# Side-chain replacements in a nanobody directed at a bacterial helix-turn-helix protein

The target was a bacterial helix-turn-helix type 11 domain-containing protein, and the binder was a 121-residue nanobody. All structures and binding outcomes described here were computed, and none came from an assay. Residues are numbered sequentially along each chain, without an antibody numbering scheme.

Target sequence: MELESSEKSSEKIQSLMRRNPLATIQEMATDLGVSTRAIEKQIAKLKEAGQITRIGPDKGGHWKVMASPKKI

Starting nanobody sequence: QVQLQESGGGLEQPGGSLRLSCATSGVILSDVPIGWYRQAPGKQRELVATFNPDGNIIYADFVEGRFTISRDNAKNTVYLQMNGLRPEDTAVYYCHALREIYSYKSGTHYWGQGTQVTVSS

Predicted starting complex, target first:
Amino acid sequence: MELESSEKSSEKIQSLMRRNPLATIQEMATDLGVSTRAIEKQIAKLKEAGQITRIGPDKGGHWKVMASPKKI
Amino acid sequence: QVQLQESGGGLEQPGGSLRLSCATSGVILSDVPIGWYRQAPGKQRELVATFNPDGNIIYADFVEGRFTISRDNAKNTVYLQMNGLRPEDTAVYYCHALREIYSYKSGTHYWGQGTQVTVSS
């Protein structure tokens, strides 16, 4: 099941990036049923929090989910 | 038009080896991310390994050094050498290429038909 909508967009994006580091913004939006702007905002928050990063060039690079940044 | 055709799947015993091949056309192997994904029954499709255009190779964590991706640009073919096979490697393995339209924001994913790999328990 399902998940809770409240804690999950961030975790759903990270889970998707782990299984598909080549996922595009458009495909994340479609998979999660939200706009591309919503995905971009979540990605910006995840990057600022150190939870994801983009490895390599914009074209041809990939997403990396950082292992347990945790210590806030 | 991009076409990807996998071969080399089959039944193996734990600890065994298989070599998957993906014949490609309509794509230049050094220009796009190209590699392998898998989907086990009841699970979501996940990356196994890919060659990126910058020369980097990505392996999923579960590969743990057991699989090696390679390519032969002259033959337009990408390979996955799978060693140390485990029952949890049982899945359909798909060749995949991504043609990005606007960097990571959008693009077209191309998939082969898949080849079944089964590792007996």
């Amino acid at each position: 099941m399902e998940l809770e909508s409240s804690e999950k967009s961030s975790e759903k994006i990270q889970s998707l990036m782990r299984r598909n580091p080549l996922a595009t913004i458009q495909e994340m939006a479609t998979d999660l049923g939200v706009s591309t702007r919503a995905i971009e905002k979540q990605i910006a928050k995840l990057k600022e929090a150190g939870q994801i990063t983009r490895i390599g060039p914009d074209k041809g690079g990939h997403w990396k989910v950082m292992a347990s940044p945790k210590k806030i | 038009q991009v076409q990807l055709q996998e071969s080399g799947g089959g039944l193996e015993q734990p600890g065994g080896s298989l070599r998957l091949s993906c014949a490609t056309s309509g794509v230049i192997l050094s220009d796009v991310p190209i590699g392998w994904y898998r989907q086990a029954p009841g699970k979501q499709r996940e990356l196994v390994a890919t060659f990126n255009p910058d020369g980097n190779i990505i392996y999923a964590d579960f590969v743990e050094g057991r699989f090696t991706i390679s390519r032969d640009n002259a033959k337009n073919t990408v390979y996955l050498q799978m060693n140390g096979l485990r029952p949890e490697d049982t899945a359909v393995y798909y060749c995949h290429a991504l043609r990005e339209i606007y960097s990571y924001k959008s693009g077209t994913h191309y998939w082969g038909q898949g080849t079944q790999v089964t590792v007996s328990s």

The starting design met the target through its framework and all three CDRs. Framework residues Y37, Q44, E46 and L47 held target R19, N20 and P21, where a helix gives way to a loop. P33 of CDR1 and T50 of CDR2 rested on target L22, while P53, D54 and I58 of CDR2 lay along the target's P57–H62 stretch. CDR3 reached from the helical target residues I25, Q26, E27 and E40 to strand residues R54 and W63 and the loop between them. Each mutant was compared with its parent, the best design up to that point.

1. With E100L in CDR3, the nanobody was predicted to bind more loosely. The glutamate had formed a salt bridge with target R54, packed against target K59 and hydrogen-bonded to the backbone of target G60. Leucine can make neither polar interaction and probably suited this basic patch poorly, although the mutant could not be placed reliably on the target.

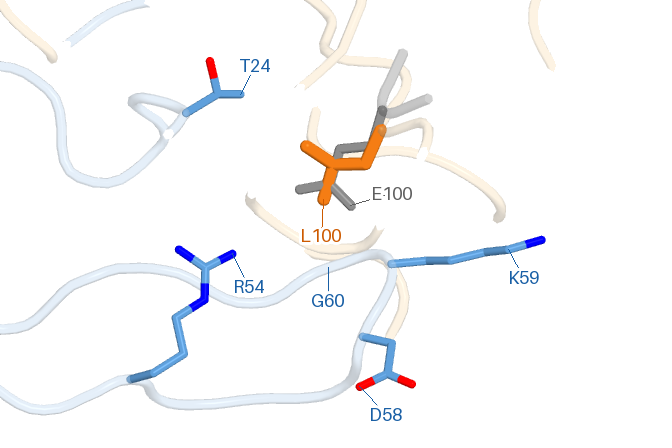
The E100L replacement near target R54, K59 and G60, with the old side chain in gray, the new one in orange and target residues in blue. Here and below, any dashes link polar atoms that lie close in one sampled model; a bond that most other predictions lack is treated as absent in the text.

2. The N52L replacement in CDR2 greatly raised predicted affinity and was carried forward. Both side chains only grazed target L22, G60 and H62, so the contacts did not explain the gain. Leucine may be easier than a polar amide to shield from water at this partly nonpolar spot.

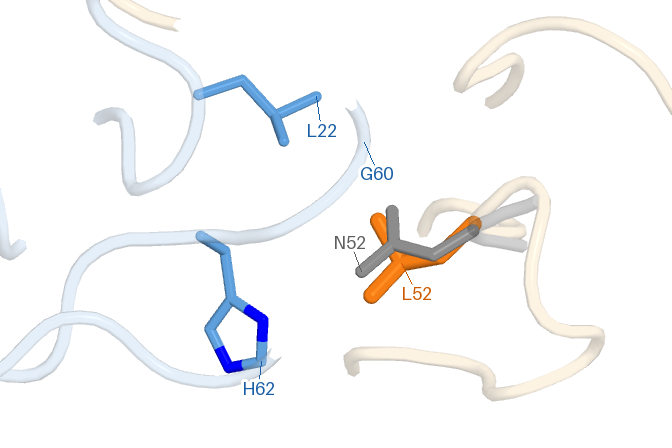
N52L beside target L22, G60 and H62.

3. In the E100D/Y104L mutant, the modelled interaction was severely weakened. In the parent's CDR3, E100 paired with target R54, while Y104 packed against target I25, R54, D58 and W63 and made a backbone hydrogen bond to I25. Aspartate kept the charge with less reach, and leucine gave up the aromatic ring. No dependable binding arrangement emerged, and either change could have been responsible.

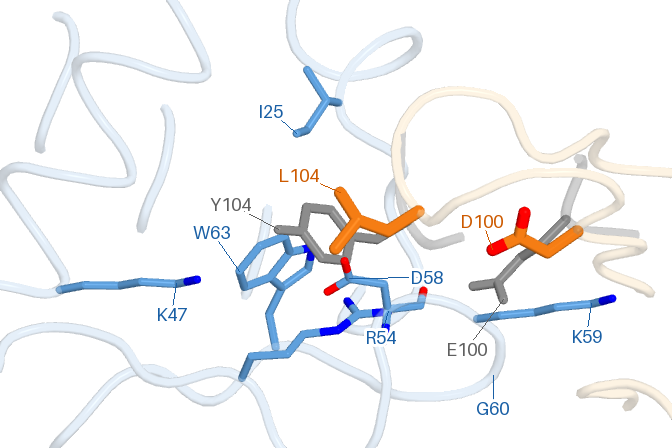
E100D/Y104L with target I25, R54, D58, K59, G60 and W63.

4. P33V/T50Y was predicted to perform far worse than the parent. P33 had rested on target L22, which T50 now only brushed. Valine may have altered the shape of CDR1, or tyrosine may have crowded L22, but the mutant's position on the target was too uncertain to say.

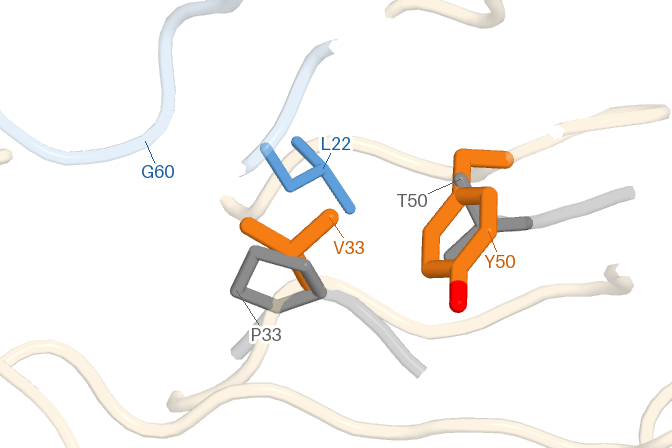
P33V/T50Y near target L22 and G60.

5. The nanobody carrying T50I/L52F was expected to bind less tightly. Both CDR2 positions went from glancing contact to packing, I50 against target L22 and F52 against target L22 and H62. Binder I58 and L98 also gained contact with target P21 and L22, respectively, while binder P53 left target G60. The extra bulk may have shifted CDR2 out of a better fit.

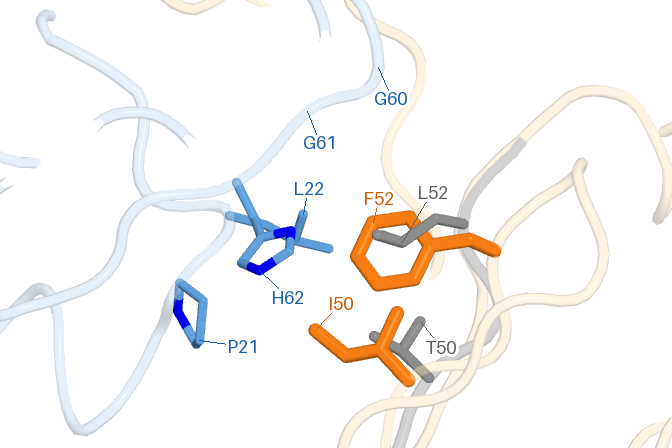
T50I/L52F with target P21, L22, G60 and H62.

6. The P33Y/S103G pair improved predicted affinity, and this mutant became the parent. Tyrosine kept the proline's contact with target L22 and extended to target G60 and G61, packing on them and hydrogen-bonding to their backbone. Glycines leave the main chain exposed, which plausibly suits a ring tipped with a hydroxyl. In CDR3, G103 gave up the serine's packing and hydrogen bonds with target D58 and K59, while neighbouring Y104 gained a backbone bond to D58. Binder L98 also reached target T24, and binder H109 stopped packing on target E27. The two replacements' contributions could not be separated.

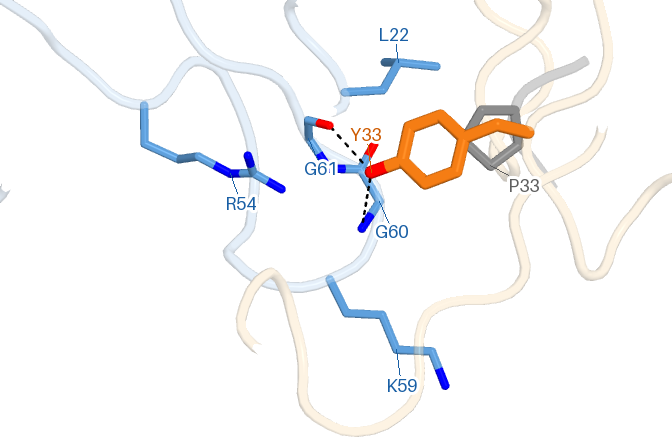
P33Y with target L22, G60 and G61.

7. In the G107S mutant, the computed interaction was much weaker. The CDR3 glycine had lain lightly against target T24. Serine added a hydrogen bond to target E27, on which binder H109 packed again, but binder K105 lost its backbone bond to target I25 and binder L98 left T24. The loop may need glycine's small size or flexibility to lie against this helix.

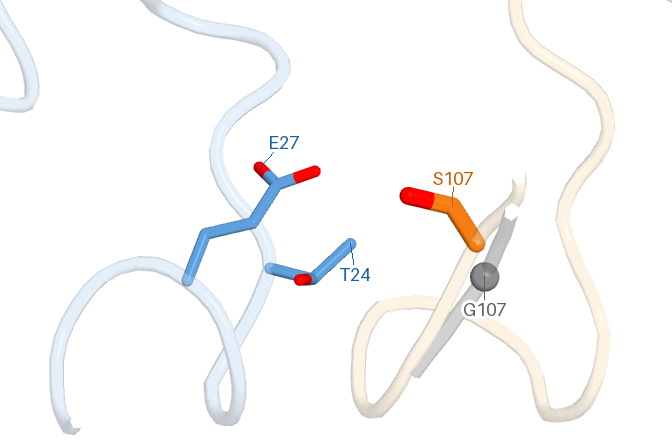
G107S near target T24 and E27.

8. L52K performed on par with the parent in the predictions, and leucine was retained. Where leucine had made only glancing contacts, lysine packed on target G61 and hydrogen-bonded to target H62, while binder L98 lost contact with target T24. The position apparently tolerated a flexible aliphatic chain, even one with a charged tip.

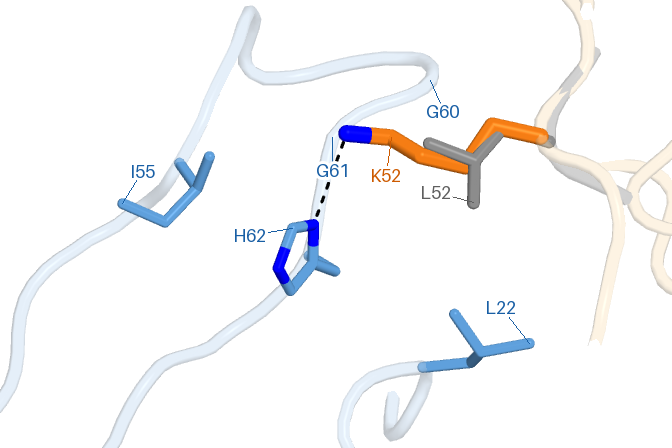
L52K beside target L22, G60, G61 and H62.

9. With P53T/Y104M, predicted binding was looser. Threonine in CDR2 scarcely reached target G60, on which proline had packed, and binder L98 left target T24. Methionine kept the tyrosine's backbone bonds to target I25 and D58 and all its packing partners. The cost could have come from losing the rigid proline, the flat aromatic ring or both.

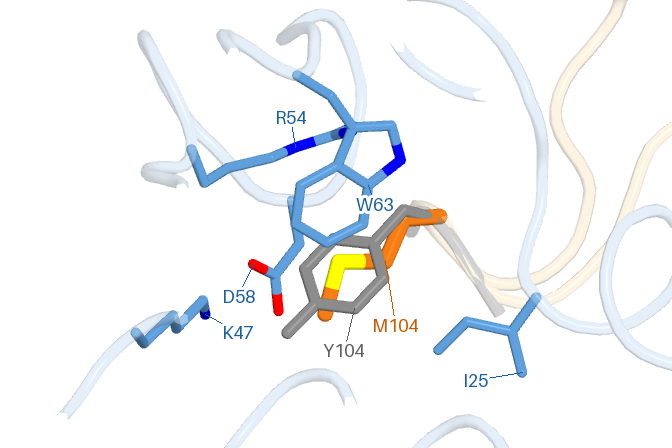
Y104M among target I25, R54, D58 and W63.

10. The K105N/S106M replacements in CDR3 left predicted affinity about the same and were not adopted. K105 had made backbone bonds to target I25 and Q26, whereas asparagine packed on target L22 and hydrogen-bonded to target R54 and the G61 backbone. Methionine packed on target T24, which serine had only skimmed. Binder I58 gained packing on target P21 and binder Y104 a hydrogen bond to target D58, but binder T50 and L98 lost packing and E100 lost its salt bridge. The gains and losses appeared to balance.

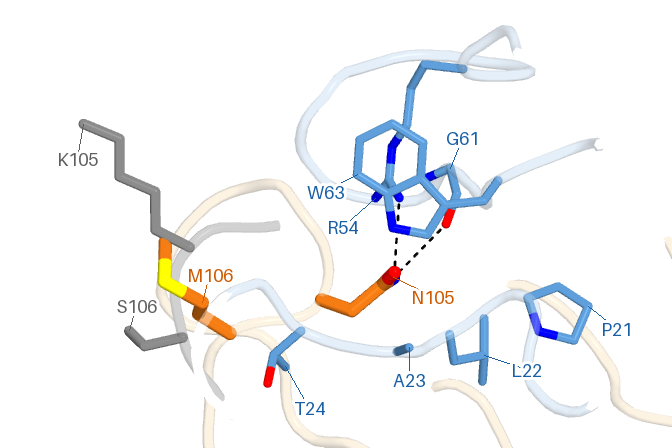
K105N/S106M with target L22, T24, R54 and G61, the old binder laid onto the new pose.

11. In the Y104V mutant, the modelled interaction was weakened. Valine still touched target R54, D58 and W63 and kept the backbone bond to target I25, but lost the packing on I25 and the backbone bond to D58. Elsewhere, binder H109 gained packing on target E27 and binder L98 left target T24. A short, branched side chain probably could not fill the space that tyrosine had occupied.

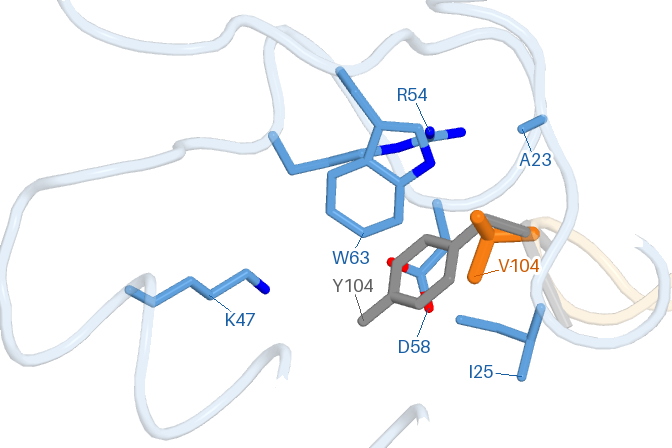
Y104V among target I25, R54, D58 and W63.

12. Y33K was predicted to fare worse than the parent. Lysine retained contact with target L22 and G60 and a hydrogen bond to the target G61 backbone, but lost the tyrosine's packing on G61 and its bond to G60. It also brought a positive charge close to target R54, which probably added repulsion.

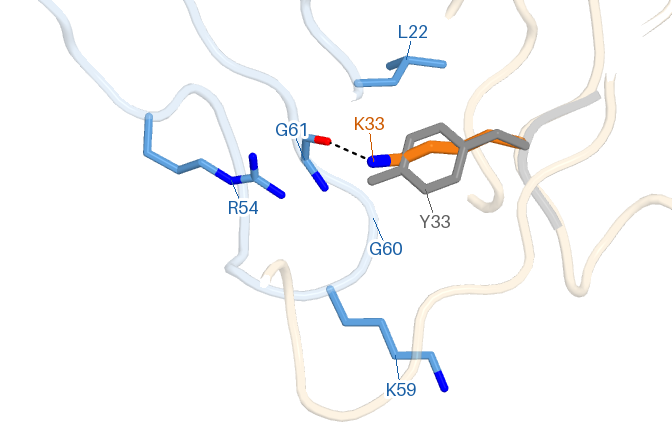
Y33K with target L22, R54, G60 and G61.

13. The nanobody with Y33Q was expected to bind far more loosely. Glutamine touched only target L22, forfeiting all of the tyrosine's packing and hydrogen bonds at target G60 and G61. Since lysine had kept some of these and suffered less, reaching the glycine loop seemed to matter more than avoiding a like charge.

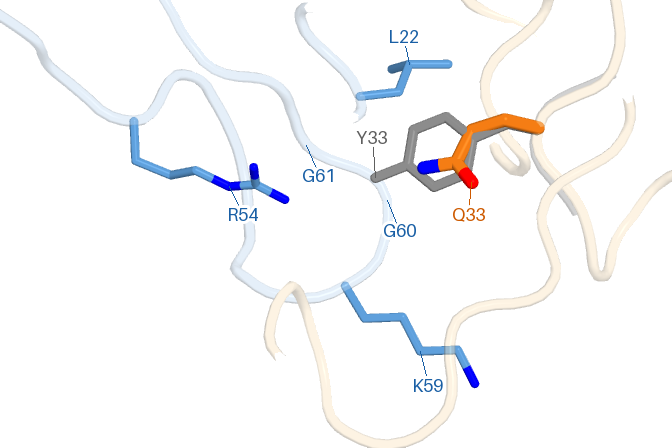
Y33Q with target L22, G60 and G61.

14. The H109N replacement in CDR3 increased predicted affinity and was carried forward. Both histidine and asparagine hydrogen-bonded to target E27, and the only contact change was that binder L98 left target T24. The contacts thus gave no clear explanation, though the smaller amide may have supplied the bond with less strain.

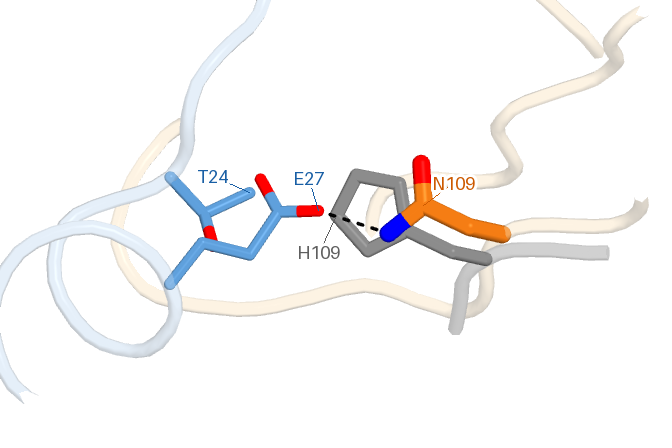
H109N near target T24 and E27.

15. With T50I alone, the computed interaction was weakened. Threonine and isoleucine both packed on target L22, leaving the cause unclear. Together with mutants 4 and 5, the result suggested that there was little room for a larger side chain here.

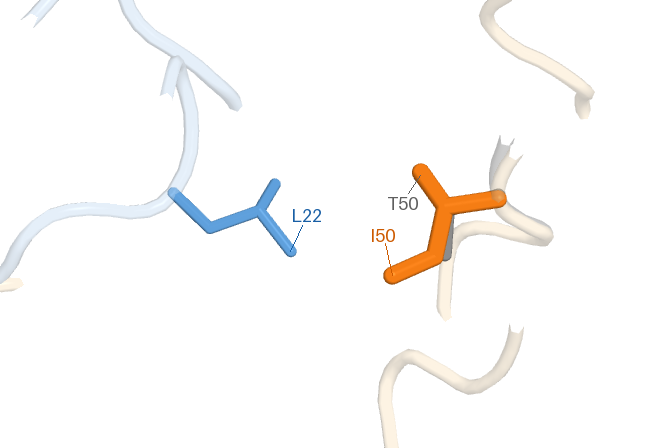
T50I beside target L22.

16. L52Y performed worse than the parent in the predictions. Leucine had lightly touched target G60 and H62, whereas tyrosine packed on target G60, G61 and H62 and hydrogen-bonded to H62. Lysine had made a similar bond without penalty, so the rigid, bulky ring was the likelier problem.

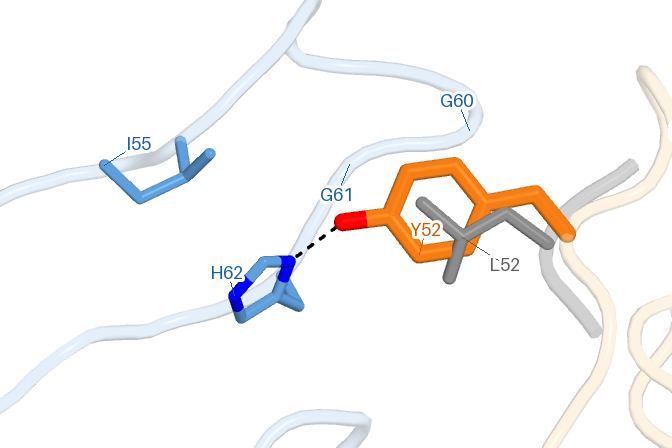
L52Y beside target G60, G61 and H62.

17. The L98V/Y104H pair in CDR3 sharply reduced predicted affinity. L98 had just reached target L22, and valine made no persistent contact. Histidine kept the backbone bond to target I25 and the packing on target I25, R54 and W63, but exchanged the tyrosine's packing and backbone bond at target D58 for another hydrogen bond to that residue. A smaller, more polar ring may have fitted poorly, although L98V could also have contributed.

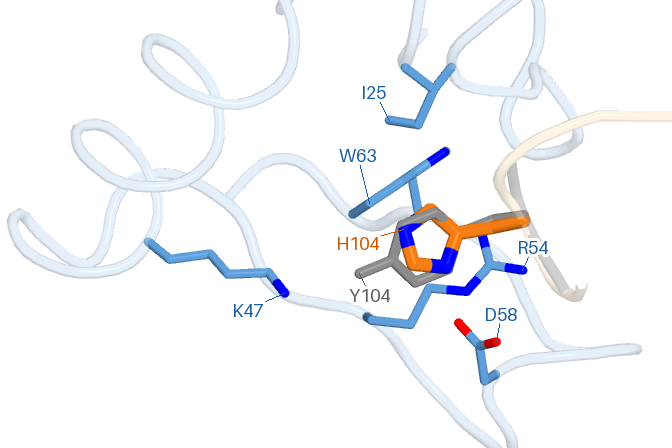
Y104H among target I25, R54, D58 and W63.

The best design overall was mutant 14, which carried P33Y/N52L/S103G/H109N. It was predicted to bind far better than the starting nanobody, and its interface was modelled with confidence.

Final nanobody sequence: QVQLQESGGGLEQPGGSLRLSCATSGVILSDVYIGWYRQAPGKQRELVATFLPDGNIIYADFVEGRFTISRDNAKNTVYLQMNGLRPEDTAVYYCHALREIYGYKSGTNYWGQGTQVTVSS

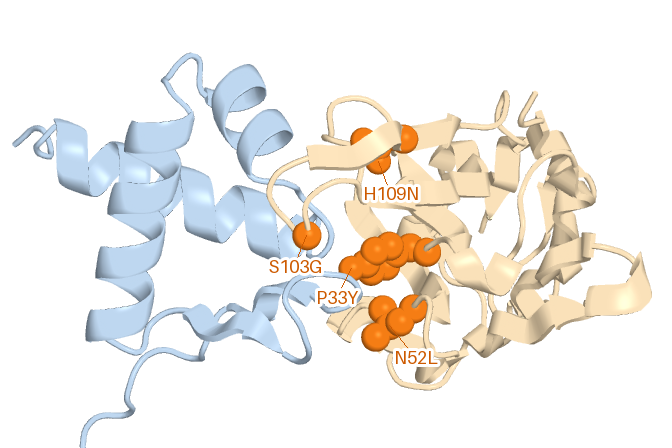
The final complex, with the target in pale blue, the binder in pale orange and the side chains that differ from the start as orange spheres.

The predictions favored a binder that engaged the target's backbone as well as its side chains. Tyrosine was preferred at binder position 33, spanning target L22 and the G60–G61 backbone, and at position 104, lying among target I25, R54, D58 and W63. Glutamate at 100 suited the basic patch of target R54 and K59, and asparagine at 109 suited target E27. The best design also had glycine at 103 and proline at 53, although neither was tested alone, while positions 105 and 106 tolerated a joint change. The framework contacts with target R19–P21 persisted but were never varied.

Elsewhere the predictions favored modest size, with threonine at binder position 50, leucine or lysine at 52 and glycine at 107. They argued against added bulk at 50, aromatic rings at 52, a hydrophobic residue at 100, serine at 107 and smaller substitutes for either tyrosine. Extra contacts at position 52 or 107 did not in themselves improve predicted binding.